# Changing an antibody against a Micrococcales nucleotidyl transferase domain

Target sequence: MPRLAKLRANRARIHTIASGHGASNVRFFGSVARGDDGPGSDVDLLVDLDVHTRGLLPLAAMSDELSVLLDERVDVVASGALAREVLTSALSEAVPL

Starting antibody Fv: VH: QVQLQESGGDLVKPGGSLRLSCAASGFTFSDNSMNWVRQAPGKGLEWLSSINSGGSITNYADSVKGRFTISRDNAKNSLYLQMNSLRAEDTAVYYCARSMPPGGYFLYLDYWGQGTLVTVSS VL: QSALTQPPSASGSPGQSVTISCTGTSSDVRYGLHASWYQQHPGKAPKLMIYEDSKRPSGVPDRFSGSKSGNTASLTVSGLQAEDEADYFCSSVKRTYEYVFGGGTKLTVL

The two are predicted to dock like this:
Amino acid sequence: MPRLAKLRANRARIHTIASGHGASNVRFFGSVARGDDGPGSDVDLLVDLDVHTRGLLPLAAMSDELSVLLDERVDVVASGALAREVLTSALSEAVPL
Amino acid sequence: QVQLQESGGDLVKPGGSLRLSCAASGFTFSDNSMNWVRQAPGKGLEWLSSINSGGSITNYADSVKGRFTISRDNAKNSLYLQMNSLRAEDTAVYYCARSMPPGGYFLYLDYWGQGTLVTVSS
Amino acid sequence: QSALTQPPSASGSPGQSVTISCTGTSSDVRYGLHASWYQQHPGKAPKLMIYEDSKRPSGVPDRFSGSKSGNTASLTVSGLQAEDEADYFCSSVKRTYEYVFGGGTKLTVL
């Protein structure tokens, strides 16, 4: 459970980093949300970000900064950048942070 | 009308340095992320680097990381690529390209310059 | 090897339809991120033809259409015309948020 515990222990800093890049509504999904993460698993975060205004570079920066913060491989994706089917799947398992 | 004009392409020896410029007009340059893309003669497109509208976030392809530096001067509507430690495989036409405009062209390279040729040869 | 795989060539007769595929993997291309397509005539800069999988910029004819299913994007050129003869590149985003281009497809109009 170290990944989920890391997320909860760092909630305030994660939200600060996200808001600094214009992102909001931070959620986790994927293997950590399902409780089946293993040694090679990523930490998958879903955010709201206006990618049509801000582009993808803030997502890259957030992923790097949060990976350093959590000492994990963190992948940040924006709900507005996902295809409809993929977004629906991610939202079905997403948990607010 | 949107215009992008690259300059600074030249013949240079391996290990040398070169600085490319891209002059932008016809849009609010400071609103857009900008990119460098190259194309070796007879080959496909290779993305090299991106810089966000404010210049605070950059990203690089592994092939150029540590050797090339992207920068911008929003007051001069100009994008730059500093290229160091040049190699023969850096021989290509270099394009600047716009991304991140309002209105549906974000995340994609909607306008391209005509390119400037860089040749790295002994 | 590019993270996006395209056939090196495609061909069709005037008036017909041609579809060009572009396939990525989840290890190299972010799952569910959108694709775009560029046309390049010889000696010219690339031109954006399709963005967000299926949308056309202003000025691109509606005979150019795009779609995506799973990890495969497709560009279809219907009503094929001589001026459609060009190289076509797909692009998307790698897991590292780097842009990536497919190797390109040379479309020949017979």

The target is a polymerase nucleotidyl transferase domain-containing protein from Micrococcales, or possibly one domain of it. Every structure and outcome here comes from computation, with nothing measured in a lab. Antibody residues are marked heavy or light and numbered sequentially along each chain.

The site combines a hydrophobic helix with nearby acidic residues. On the helix, heavy Ser50, Asn52 and Ile57 gather around target Leu57, while heavy Leu107 and light Val93 meet target Leu56. Light Tyr97 lies against target Leu56, Leu59 and Ala60 and hydrogen-bonds to the backbone of target Val76. Light Arg30 forms a salt bridge with target Asp75, and light Arg95 pairs with target Asp42 and Asp75, close to the like charge of target Arg73. This design is the first baseline.

1. What do light Val93Ala and Tyr97Asn do? Prediction: The mutant is predicted to bind far worse. Both CDR-L3 residues cover target Leu56 in the baseline, and smaller side chains plausibly leave that hydrophobic surface exposed. The mutant cannot be placed reliably on the target, so its contacts are unknown.

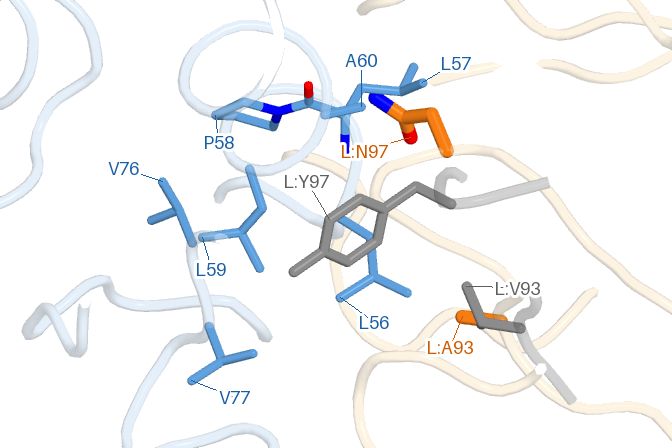
Light Tyr97Asn and Val93Ala overlaid on the baseline pose near target Leu56, Leu59 and Val76, with old side chains gray, new ones orange and target residues blue. Here and below, any dashes link polar atoms that lie close in one sampled model; the description keeps to bonds found in a majority of the models.

2. How about heavy Met100Asn with light Tyr97Gly? Prediction: A large predicted loss, with no dependable pose. Heavy Met100 has no stable target contact in the baseline, so suspicion falls on the glycine, which removes both the tyrosine's ring and its hydroxyl.

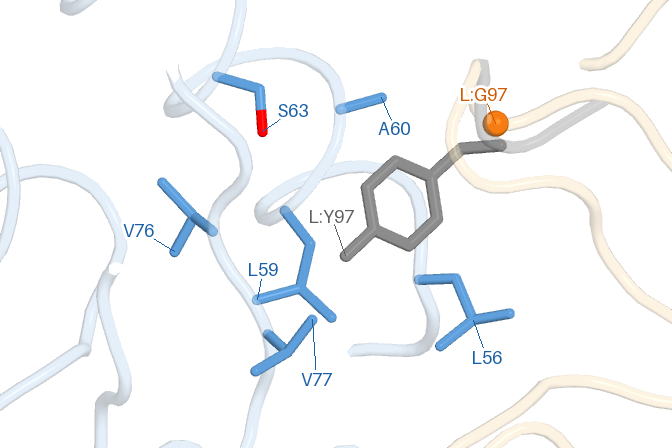
Light Tyr97Gly overlaid on the baseline pose near target Leu56, Leu59 and Val76.

3. What follows from heavy Ser50Thr and light Tyr97Arg? Prediction: The pair comes out far behind, and its placement is uncertain. Threonine adds a methyl group beside target Leu57, while arginine puts a charge where a ring covered hydrophobic residues. Either could be unwelcome.

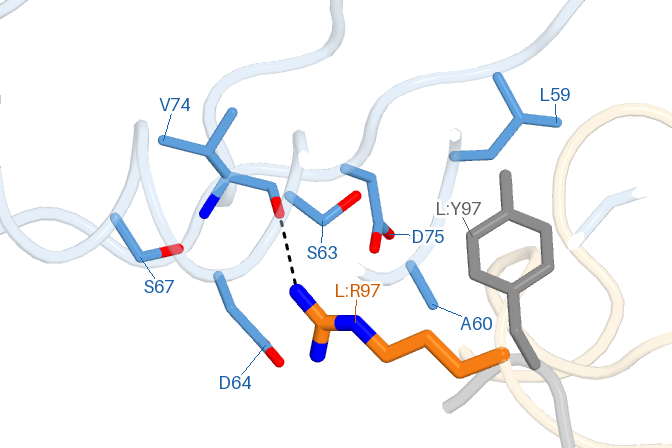
Light Tyr97Arg with target Leu59, Ala60, Asp64 and Asp75.

4. What do light Tyr31Phe and His34Arg do? Prediction: This mutant is predicted to bind better and becomes the baseline. In CDR-L1, the tyrosine only grazes target Leu82 and Val86, whereas phenylalanine settles against target Asp75, Val77 and Leu82, its backbone hydrogen-bonding to that of target Ala83. Losing the hydroxyl may let the ring sit deeper. Light Arg34 brushes target Ala81 and Leu82, where histidine had no lasting contact, and heavy Ile57 leaves target Ala61.

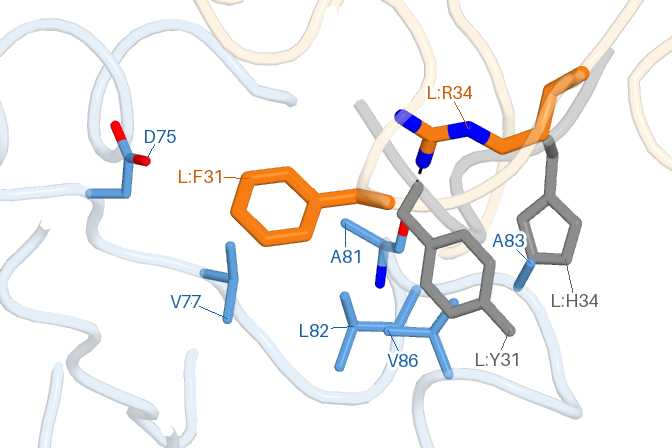
Light Tyr31Phe and His34Arg with target Asp75, Val77, Leu82 and Ala83.

5. How do heavy Ile51Met and light Arg30Val fare? Prediction: They come out behind. In this baseline, light Arg30 forms salt bridges with target Asp42, Asp44 and Asp75; valine merely skims target Val86. Light Arg95 picks up target Asp44, apparently without making up for the lost charge. Heavy position 51 stays at the fringe of target Leu57.

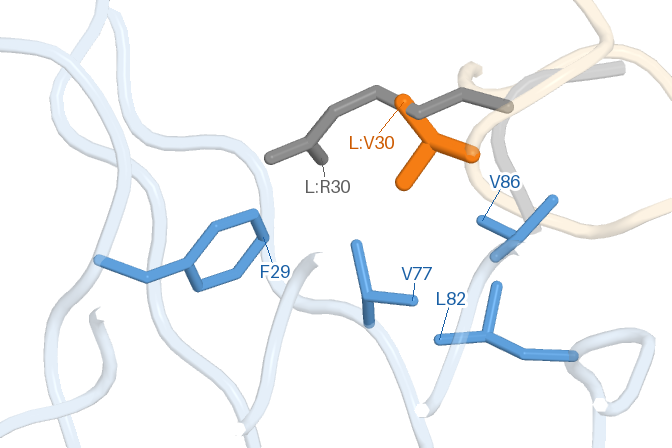
Light Arg30Val near target Phe29, Val77 and Val86, with the baseline overlaid on the new pose.

6. What about heavy Gly104Val with light Arg34Met? Prediction: Binding is predicted to be far weaker. The glycine only grazes target His52, and the arginine target Ala81 and Leu82. Such faint contacts do not explain the size of the loss, and the mutant has no reliable pose to inspect.

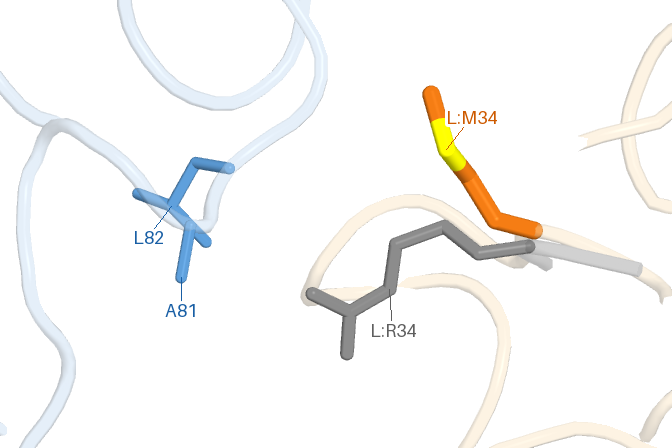
Light Arg34Met with target Ala81 and Leu82.

7. Where do heavy Pro102Leu and light Tyr97Trp lead? Prediction: To a large predicted loss and an unsettled pose. The proline rests on target Thr53 and may shape CDR-H3. Tryptophan is aromatic, but it is bulkier than tyrosine and may be unable to reproduce the hydrogen bond to target Val76.

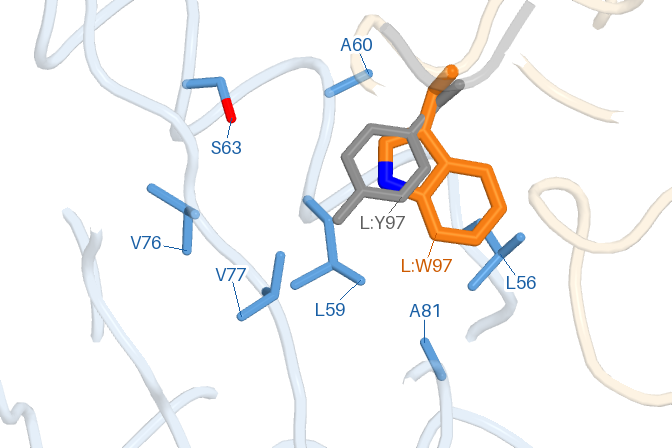
Light Tyr97Trp overlaid on the baseline pose near target Leu56, Leu59 and Val76.

8. What does heavy Leu107Trp do alone? Prediction: The mutant is predicted to bind more tightly, and the change is kept. This CDR-H3 residue retains its contact with target Leu56 and now reaches target Ala81 too. The broad ring probably helps by spanning the helix and the neighbouring loop.

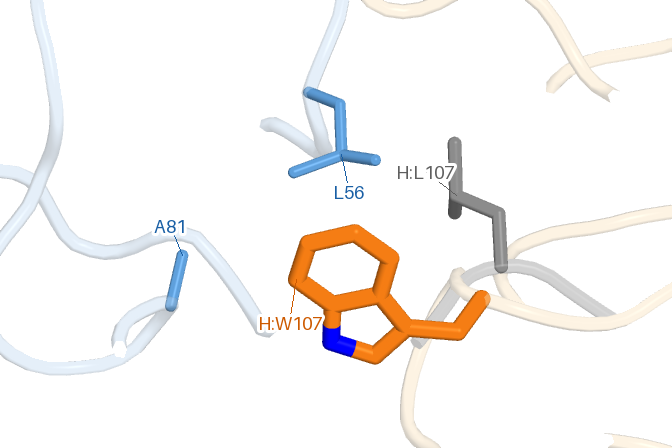
Heavy Leu107Trp with target Leu56 and Ala81.

9. How about heavy Ile57Leu and Asn59Arg? Prediction: A predicted gain, so both CDR-H2 changes join the baseline. Leucine keeps target Leu57 and Pro58 and adds Ala61. Where asparagine hardly reached target Leu57 and Ala60, arginine lies along them and forms a salt bridge with target Asp64. Its long stem and charged tip seem suited to this helix, though neither change is tested alone.

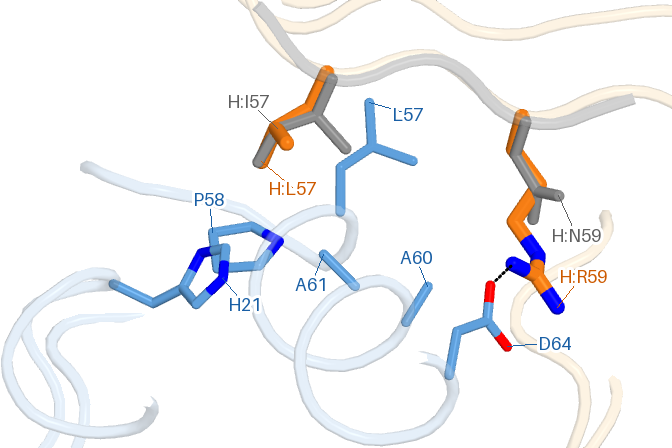
Heavy Ile57Leu and Asn59Arg with target Leu57, Pro58, Ala61 and Asp64.

10. What happens with light Arg34His and Tyr97Asn? Prediction: The mutant falls far behind. Asparagine still meets target Leu59 and Ala60 but loses Leu56 and the Val76 hydrogen bond. Histidine rests on target Ala83, giving up arginine's bond to the target Leu82 backbone. Light Phe31 also loses its backbone bond, and heavy Arg59 leaves target Leu57, suggesting a wider loosening.

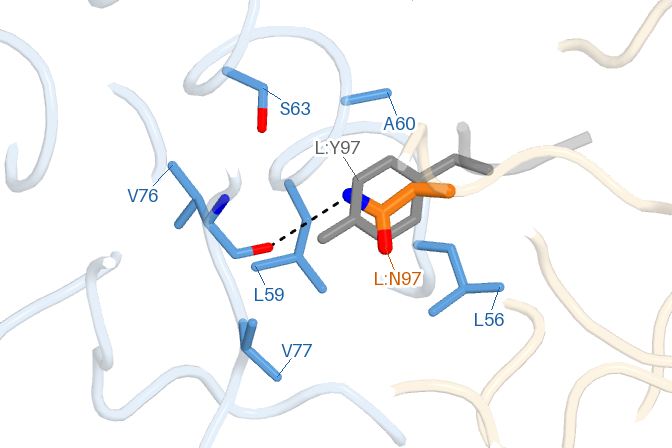
Light Tyr97Asn with target Leu56, Leu59, Ala60 and Val76.

11. What do heavy Ser50Asp and Phe106Ile do? Prediction: They are predicted to bind worse. Aspartate stays against target Leu57, probably an awkward neighbour for a charge, and isoleucine loses phenylalanine's contact with target Ala81. The salt bridge from heavy Arg59 and the hydrogen bond from light Arg34 also disappear.

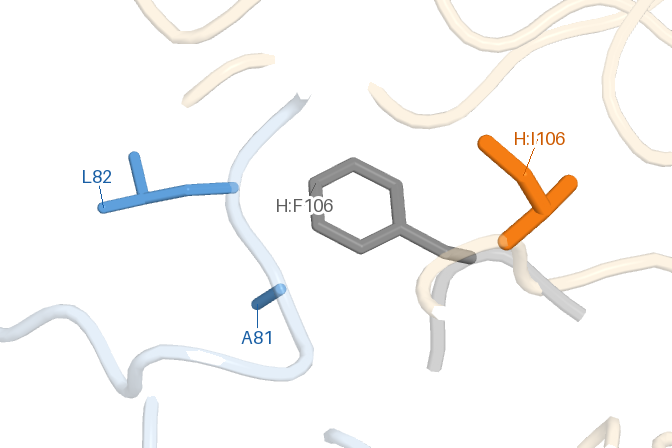
Heavy Phe106Ile with target Ala81 and Leu82.

12. How do heavy Leu57Phe and light Phe31Ile fare? Prediction: Far weaker binding is expected. Isoleucine only brushes target Leu82, giving up the ring's contacts with target Asp75 and Val77 and the backbone bond to Ala83. The new heavy phenylalanine trades target Pro58 for Ala60, while heavy Ser50 and Arg59 come off target Leu57. Light Arg95 gains a salt bridge to target Asp44 and moves clear of Arg73, but the lost packing seems to matter more.

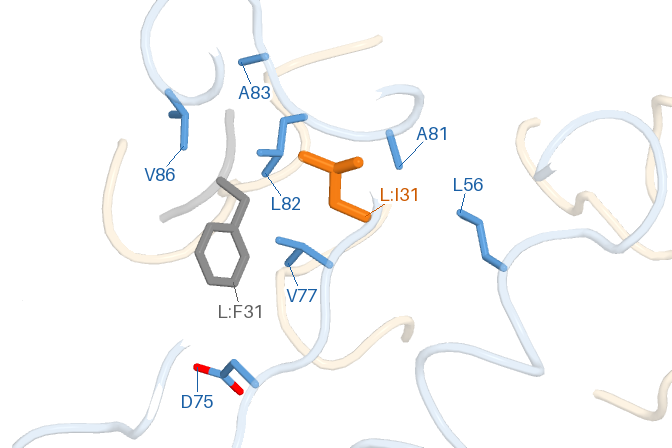
Light Phe31Ile with target Asp75, Val77, Leu82 and Ala83.

13. What about heavy Arg59Leu and Phe106Glu? Prediction: The mutant comes out about level, and the baseline stays. Leucine keeps target Leu57 but loses Ala60 and the Asp64 salt bridge. Glutamate swaps target Ala81 for Gly55 and Leu56, hydrogen-bonding to the latter's backbone, while light Arg34 loses its bond to target Leu82. Gains and losses may cancel.

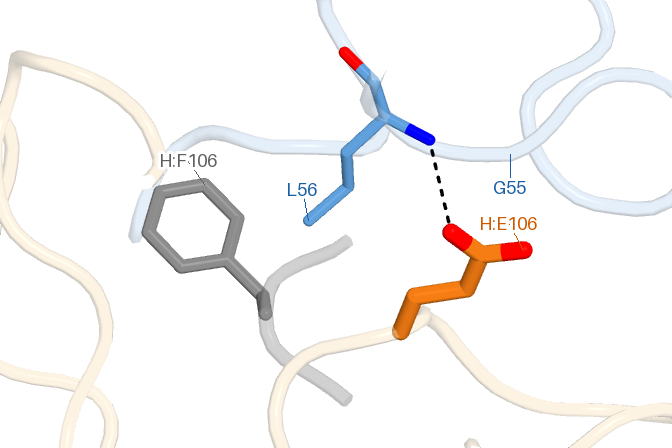
Heavy Phe106Glu near target Gly55 and Leu56, with the baseline overlaid on the new pose.

14. What follows from heavy Gly104Asn and light Tyr97Val? Prediction: A predicted loss. Valine holds target Leu56 and Ala60 but misses Leu59 and the Val76 bond, so it seems only a partial substitute for tyrosine. Asparagine adds faint contacts with target Val51, Gly80 and Ala81. Several antibody arginines shift, including light Arg34, whose bond moves from target Leu82 to Ala81.

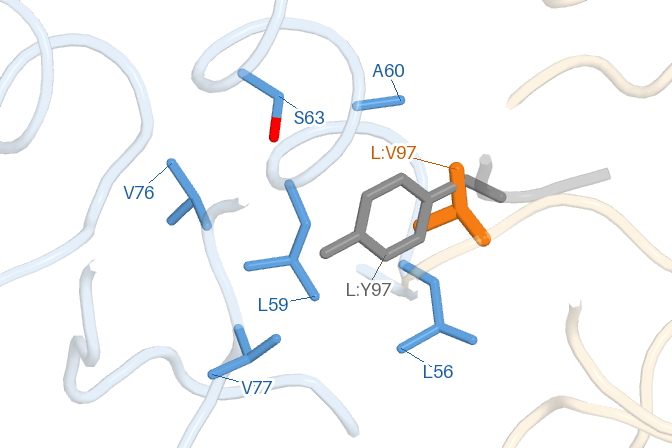
Light Tyr97Val with target Leu56, Leu59, Ala60 and Val76.

15. Where do heavy Leu57Val and Gly103Ser lead? Prediction: This pair is predicted to bind far more weakly. The shorter valine reaches target Leu57 but no longer Pro58 or Ala61. Serine gains a glancing contact with target His52 and may restrict a bend that glycine allows in CDR-H3. The contacts only partly explain so large a drop.

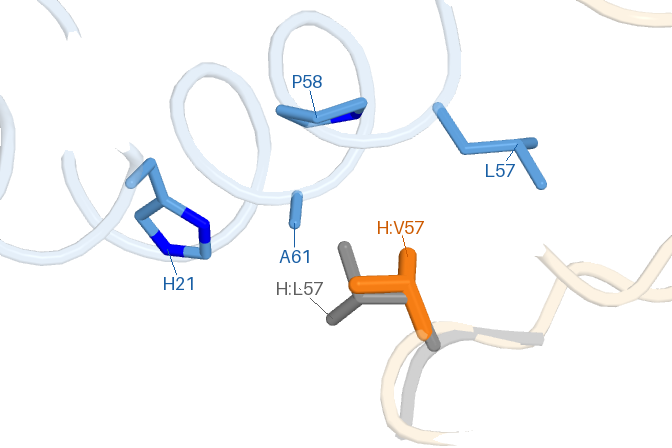
Heavy Leu57Val with target Leu57, Pro58 and Ala61.

16. What happens with heavy Tyr105Gly and Trp107Tyr? Prediction: The mutant comes out ahead, and both changes are kept. By this point heavy Trp107 has no stable target contact, whereas tyrosine lies on target Leu56 and hydrogen-bonds to the Ala81 backbone. Heavy position 105 gives up only a faint touch on target Ala81, and heavy Phe106 gains target His52. Glycine may help the loop resettle, but the two effects cannot be separated.

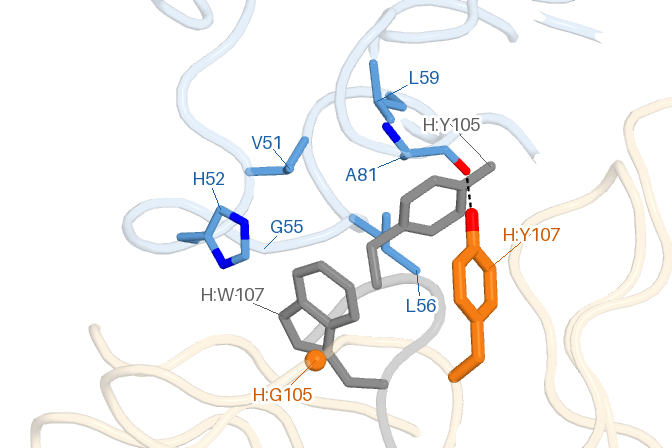
Heavy Trp107Tyr and Tyr105Gly with target His52, Leu56 and Ala81.

17. How about heavy Phe106Tyr with light Tyr97Asp? Prediction: The result is a large predicted loss. Phenylalanine covers target Val51, His52 and Leu56, but tyrosine finds no lasting contact. Aspartate keeps only target Ala60 and brings a charge to a hydrophobic patch. Heavy Gly104 loses its hydrogen bond to target His52, although heavy Pro101 now meets that residue and light Phe31 reaches target Asp44.

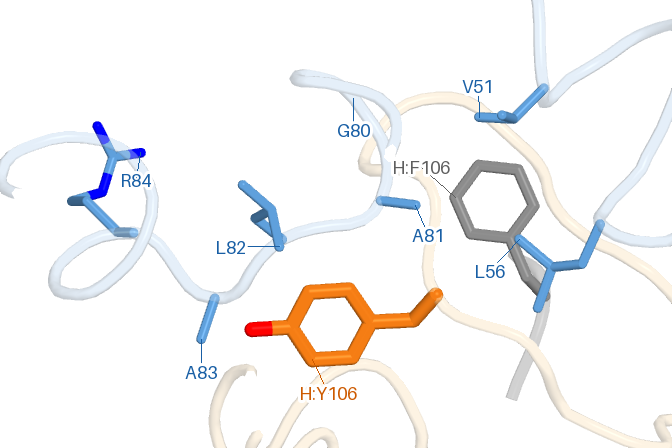
Heavy Phe106Tyr with target Val51, Leu56 and Ala81.

The best design overall is mutant 16: VH: QVQLQESGGDLVKPGGSLRLSCAASGFTFSDNSMNWVRQAPGKGLEWLSSINSGGSLTRYADSVKGRFTISRDNAKNSLYLQMNSLRAEDTAVYYCARSMPPGGGFYYLDYWGQGTLVTVSS VL: QSALTQPPSASGSPGQSVTISCTGTSSDVRFGLRASWYQQHPGKAPKLMIYEDSKRPSGVPDRFSGSKSGNTASLTVSGLQAEDEADYFCSSVKRTYEYVFGGGTKLTVL

It carries heavy Ile57Leu, Asn59Arg, Tyr105Gly and Leu107Tyr, plus light Tyr31Phe and His34Arg. It is predicted to bind far better than the start, and its modelled interface is confident.

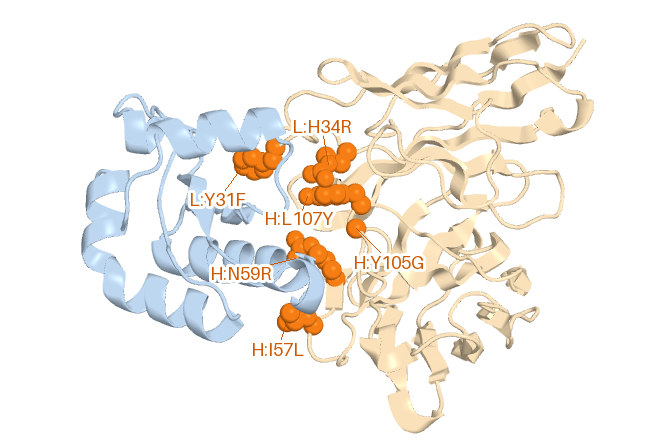
The whole final complex, with the target pale blue, the antibody pale orange and side chains that differ from the start as orange spheres.

What does this target want from a binder? Most changes come in pairs, so preferences at single positions are inferences. The predictions favor aromatic rings around target Leu56, supported by hydrogen bonds to the target backbone. Light Tyr97 and heavy Tyr107 supply both, and heavy Phe106 adds cover, although glutamate there is tolerated alongside heavy Arg59Leu. Another ring, light Phe31, suits the surface at target Val77 and Leu82.

Around target Leu57, they favor a small, neutral serine at heavy 50 and leucine at heavy 57. Arginine suits light 30 and 95, facing the target's aspartates, and light 34, facing the backbone of target Ala81 and Leu82. It also fits heavy 59, though that salt bridge to target Asp64 appears dispensable in at least one pairing.

The predictions argue against removing the charge at light 30 or the ring at light 31, placing aspartate against the hydrophobic helix, and using valine or phenylalanine at heavy 57. They also counsel care with the proline and glycines at heavy 102 to 104. Most consistently, they favor keeping light Tyr97, since every mutant that replaces it comes out behind.